Student: The site on our target, a DUF3343 domain-containing protein from Clostridium, has a glutamate in a loop between a helix and a strand. Here is the target: MDKYYILVFNNTHEAMKAESVCKSEKIKPTMMPTPSYITKSCGISLKVDEIQFKNVKELINNEKFTIKSIYLKDKTSYCEVSI

And here is the starting nanobody: EVQLLESGGGLVQAGDSLRLSCAASGRSISDYSMGWFRQAPGKEREFVAAIRRRAGNTYYADSVKGRFTISRDNAKNTVYLQMNSLKPEDTAIYYCAAIRSVLVSALLNPGKYEYWGQGTQVTVSS

How does it meet that glutamate?

Tutor: That is Glu63, numbering each chain sequentially rather than by an antibody scheme. The binder's CDR2 forms salt bridges with it, while CDR3 lies along the target's Ile67 and Lys68. All structures and binding effects here are computational predictions, with no experimental measurements behind them. Each trial modifies the best design so far, which we call the template.

Student: The binder's Val102, in CDR3, rests against the target's Ile60 and Glu63. What's the verdict on V102I?

Tutor: Very unfavorable: much weaker predicted binding. No reliable pose emerges. Isoleucine adds just one carbon, which suggests a tight space.

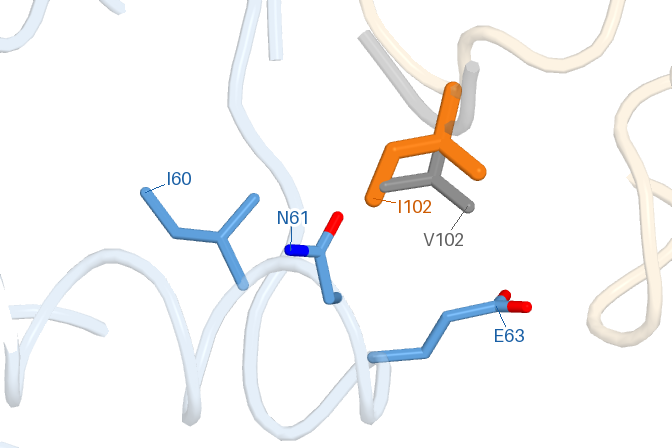
V102I near the target's Ile60, Asn61 and Glu63, with the old side chain gray, the new one orange and target residues blue. Throughout, dashed lines are the polar contacts of just the one model drawn; some don't hold up in repeat predictions, and the text doesn't count them.

Student: Next door, the binder's Leu103 contacts the target's Ile70 and Ile83. Is the binder worse than the template after V102F with L103D?

Tutor: Yes, it is predicted to bind far worse, with no dependable placement. The ring may crowd position 102, and aspartate may bring charge into a greasy patch, but we cannot separate the two.

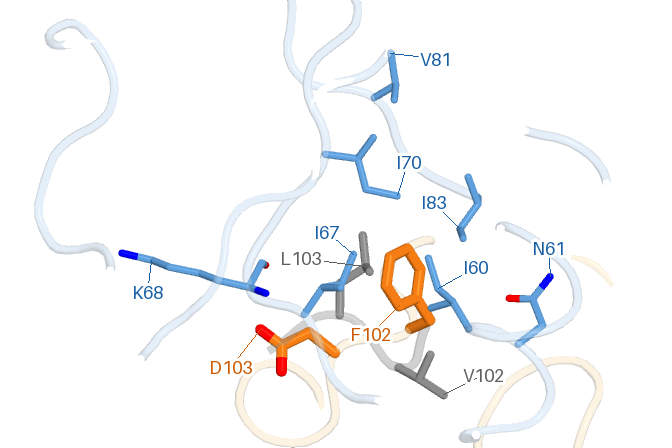
V102F and L103D near the target's Ile60, Ile70 and Ile83.

Student: Ser105 in CDR3 lies against the target's Lys68, pairs with its backbone, and makes further hydrogen bonds to that backbone and to Glu80. How would you describe the impact of S105A?

Tutor: Positive, most likely, so it enters the template. Alanine keeps the backbone pairing and the Lys68 packing but loses the hydroxyl's bonds. Perhaps those never repaid the cost of stripping water from the hydroxyl.

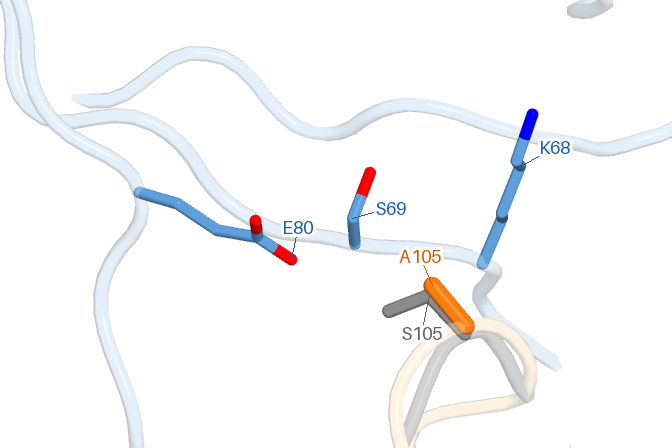
S105A near the target's Lys68, Ser69 and Glu80.

Student: Does L103F, replacing the leucine that touches Ile70 and Ile83, make the association less stable?

Tutor: Yes, far less stable in the prediction, and the pose becomes uncertain. Phenylalanine is hydrophobic too, so its broad, rigid ring is the likely problem.

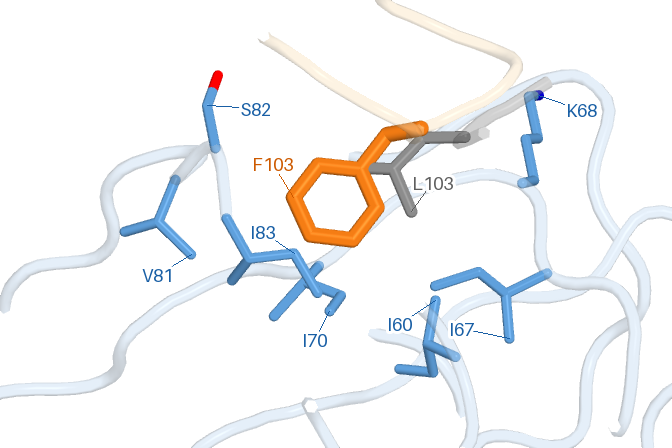
L103F near the target's Ile70, Val81 and Ile83.

Student: If I introduce V102Y, where valine meets Ile60 and Glu63, does binding go down?

Tutor: Yes, predicted binding drops sharply, and no trustworthy complex forms. A space that seems too small for isoleucine would hardly take tyrosine.

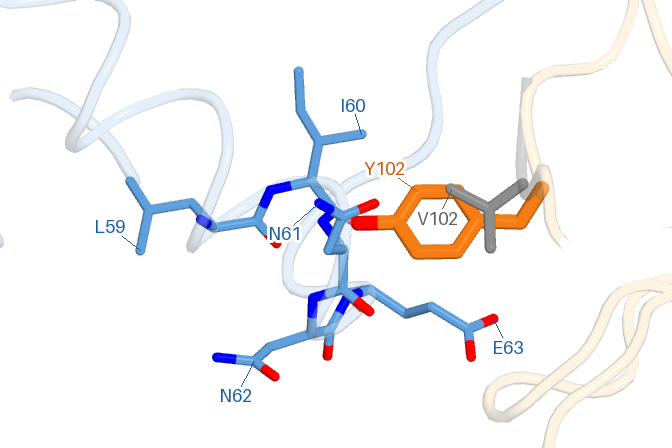
V102Y, laid onto the earlier design's pose, near the target's Ile60, Asn61 and Glu63.

Student: The binder's Ala105 touches Lys68 and pairs with its backbone. Gain, loss or no change from A105G?

Tutor: No real change is predicted, and alanine stays. Glycine keeps the backbone bond, though both it and the binder's Val104 lose their packing against Lys68. That packing seems dispensable, so alanine's advantage over serine probably comes from dropping the hydroxyl.

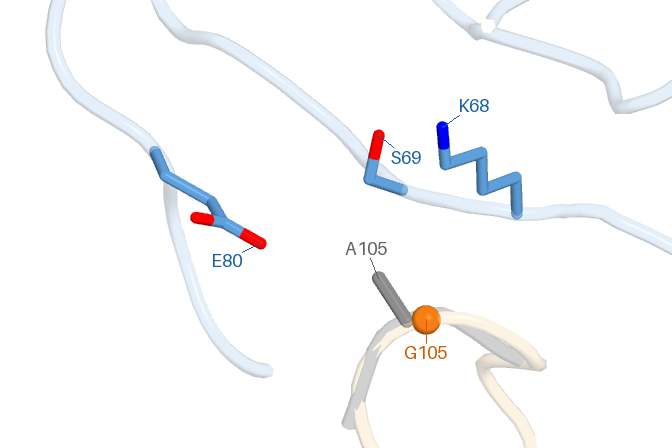
A105G near the target's Lys68, Ser69 and Glu80.

Student: In CDR2, Arg52 forms a salt bridge with Glu63 and touches and hydrogen-bonds to the target's Thr66. Arg54 bonds to Glu63 through its backbone. What's the verdict on R52S with R54K?

Tutor: Favorable: stronger predicted binding, and both join the template. Ser52 hydrogen-bonds to Glu63, giving up the salt bridge and Thr66. Lys54 keeps the backbone bond, and also packs against and hydrogen-bonds to the target's Asn62. These new contacts may outweigh an exposed salt bridge, but neither substitution can take the credit alone.

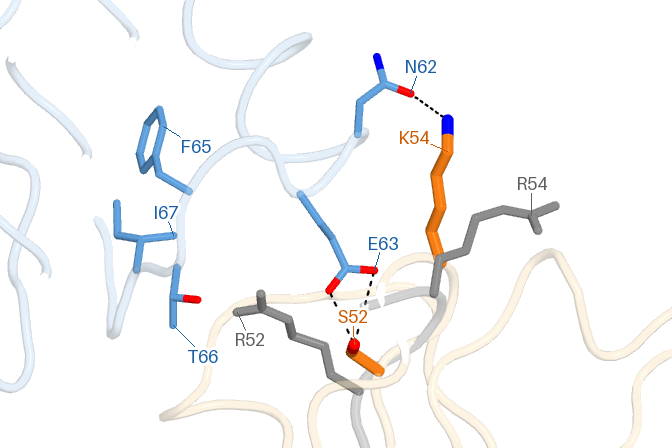
R52S and R54K near the target's Asn62, Glu63 and Thr66.

Student: Val102 still sits against Ile60 and Glu63. Does V102Y make a worse binder than this new template?

Tutor: Yes, far worse by prediction, again without a credible pose. Remodelling CDR2 apparently makes no room for the ring.

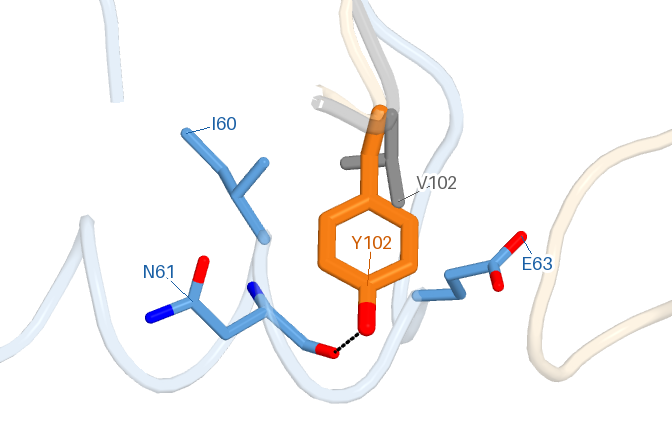
V102Y near the target's Ile60, Asn61 and Glu63.

Student: What is the impact of L103I, at the leucine contacting Ile70 and Ile83?

Tutor: Negligible, most likely, so leucine remains. Isoleucine reaches the same two target residues, and the patch seems to accept either branching pattern.

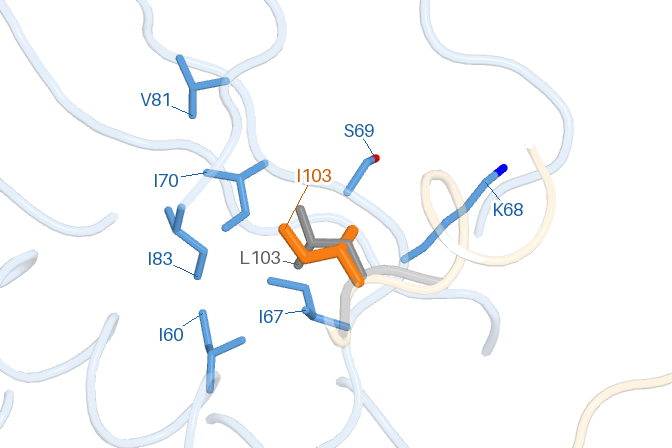
L103I near the target's Ile67, Ile70 and Ile83.

Student: Val104 in CDR3 pairs with the backbone of Ile67 and Lys68 and leans on Lys68. Does V104T make the association less stable?

Tutor: No, the modelled association becomes more stable, and threonine is carried forward. It keeps the backbone pairing, loses the Lys68 packing and gains a hydrogen bond to the target's Asn10. Threonine shares valine's shape and liking for extended backbone, so it probably adds that bond with little disturbance.

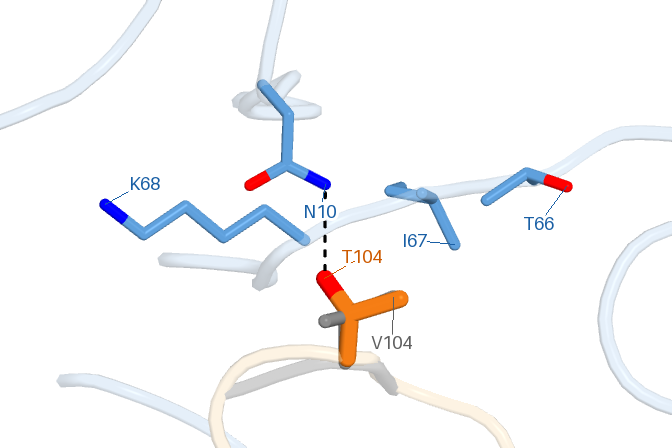
V104T near the target's Asn10, Ile67 and Lys68.

Student: Arg53 in CDR2 hydrogen-bonds to the target's Asn61, including its backbone, while Thr104 holds Asn10, Ile67 and Lys68. If I introduce R53Y with T104N, does binding go down?

Tutor: Yes, it is predicted to fall steeply, leaving no convincing pose. Tyrosine may miss arginine's bonds, or asparagine may suit the extended backbone poorly. Either or both could be responsible.

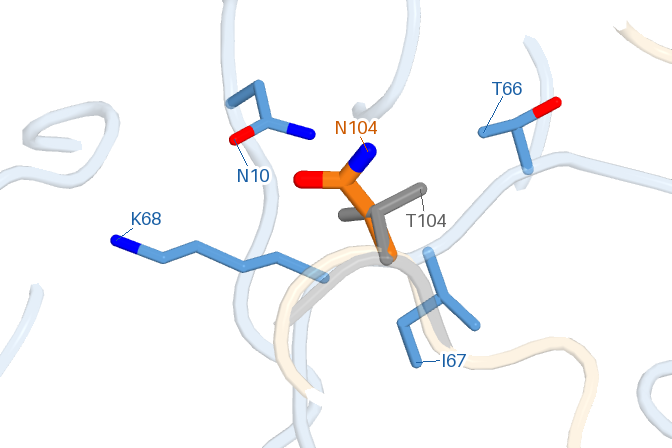
T104N near the target's Asn10, Thr66, Ile67 and Lys68.

Student: The binder's Ser52 hydrogen-bonds to Glu63. Gain, loss or no change from S52E?

Tutor: A large predicted loss. The new carboxylate sits close to that of Glu63, so repulsion probably replaces the hydrogen bond.

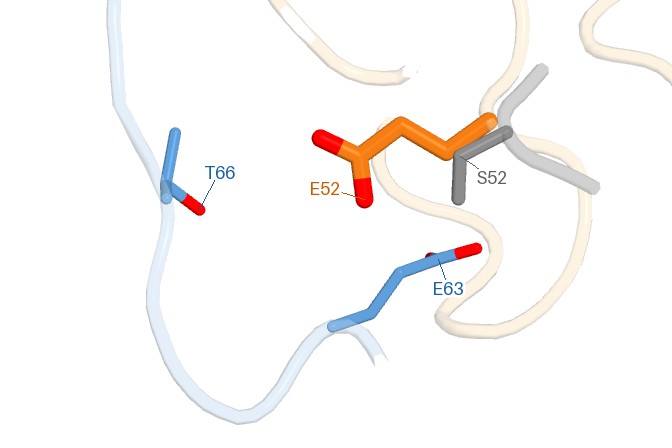
S52E near the target's Glu63 and Thr66.

Student: What's the verdict on S52Q, a neutral replacement for that same Glu63 partner?

Tutor: Very unfavorable: much weaker computed binding. Glutamine only grazes Glu63, and the binder's Lys54 stops packing against Asn62. Charge therefore cannot be everything here; a well-placed donor seems to matter too.

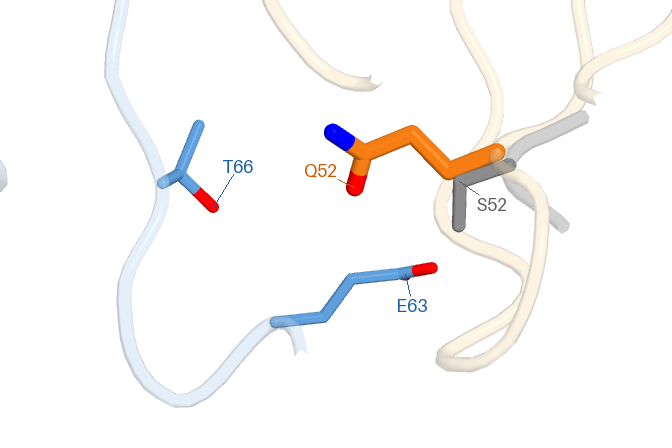
S52Q near the target's Glu63 and Thr66.

Student: S52D swaps the hydroxyl bonded to Glu63 for a short acid. Is that binder worse than the template?

Tutor: Yes, it is expected to bind far worse. Aspartate presses against Glu63, bringing negative charges together. The binder's Arg53 gains a backbone bond to Glu63, but Lys54 loses its Asn62 packing, and repulsion probably dominates.

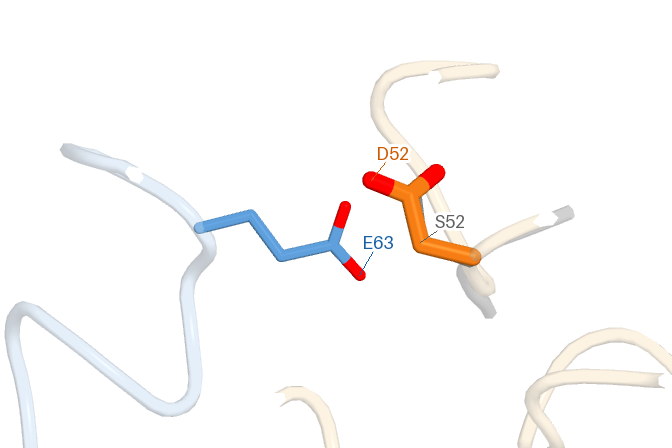
S52D near the target's Glu63.

Student: Ser28 in CDR1 makes no lasting contact with the target. How would you describe the impact of S28T?

Tutor: Negligible, most likely, and serine stays. Threonine finds no steady partner either, as fits a position away from the interface.

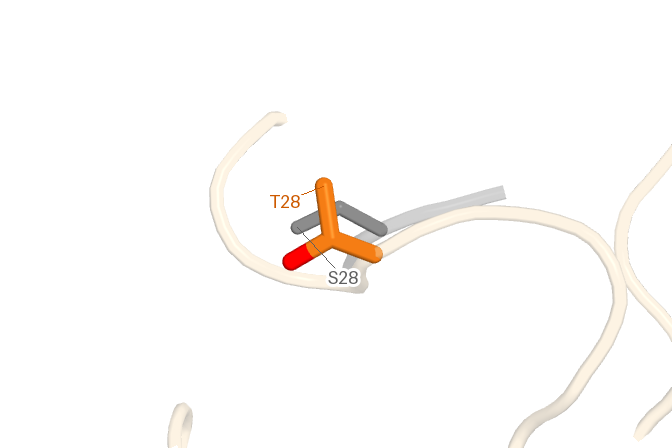
S28T, with no target residue close enough to be drawn.

Student: Ser52 bonds to Glu63, while Lys54 packs against and bonds to Asn62 and reaches Glu63 with its backbone. Does S52T with K54G make the association less stable?

Tutor: Yes, it is predicted to be less stable. Thr52 keeps the Glu63 bond and adds packing there, while Gly54 retains only the backbone bond. Losing Asn62 is a plausible cause, though the threonine may contribute.

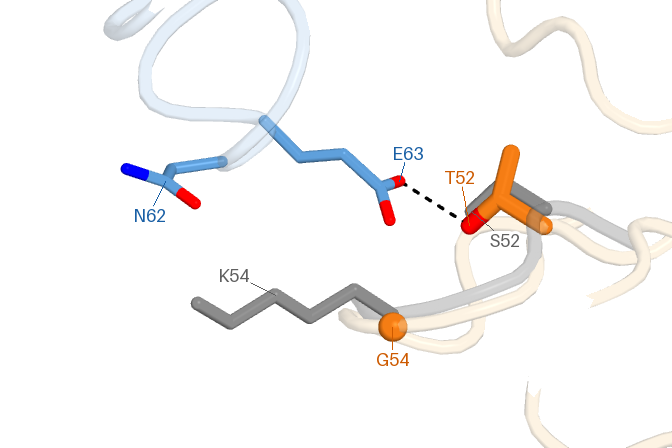
S52T and K54G near the target's Asn62 and Glu63.

Student: In this template, Leu103 rests on Ile70. If I introduce L103M, does binding go down?

Tutor: No, predicted binding holds steady, and leucine is kept. Methionine touches the target's Ile67 and Ser69 as well as Ile70. Its flexibility may let it fit where a ring cannot, but the wider contact brings no evident benefit.

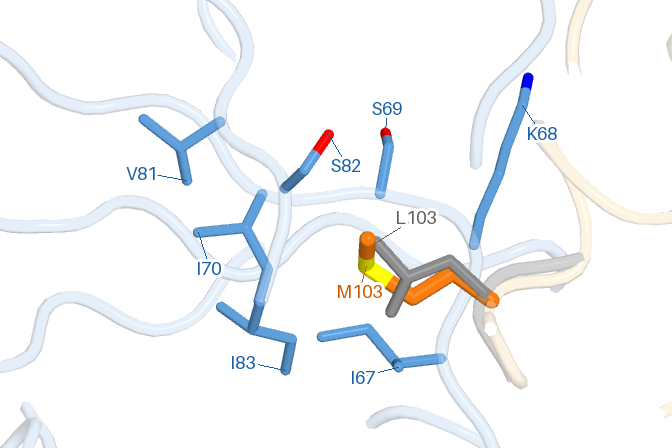
L103M near the target's Ile67, Ser69 and Ile70.

Student: Which design is best overall?

Tutor: The one carrying R52S, R54K, V104T and S105A. It is predicted to bind far better than the start, with a confidently modelled interface. Its sequence is: EVQLLESGGGLVQAGDSLRLSCAASGRSISDYSMGWFRQAPGKEREFVAAISRKAGNTYYADSVKGRFTISRDNAKNTVYLQMNSLKPEDTAIYYCAAIRSVLTAALLNPGKYEYWGQGTQVTVSS

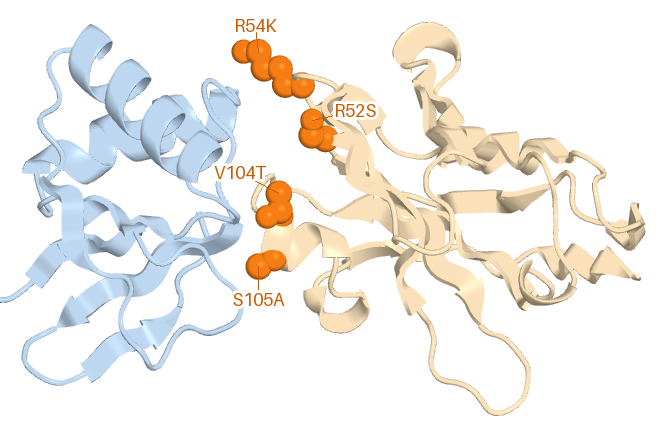
The whole final complex, with the target pale blue, the binder pale orange and side chains that differ from the start as orange spheres.

Student: So what does this target want from a binder?

Tutor: The predictions favor two anchors. In CDR2, they favor a small hydrogen-bond donor at 52 facing the target's Glu63, with arginine at 53 bonding to Asn61 and lysine at 54 reaching Asn62, although those last two are never varied alone. The backbone at 54 and 55 also holds Glu63.

In CDR3, they favor valine at 102 against Ile60 and Glu63, and a non-aromatic hydrophobic residue at 103 against Ile70, whether leucine, isoleucine or methionine. Positions 104 and 105 pair with the target's backbone around Ile67 and Lys68, with threonine at 104 to reach Asn10 and alanine or glycine at 105.

They argue against acids or glutamine at 52, anything larger than valine at 102, and an aromatic ring at 103.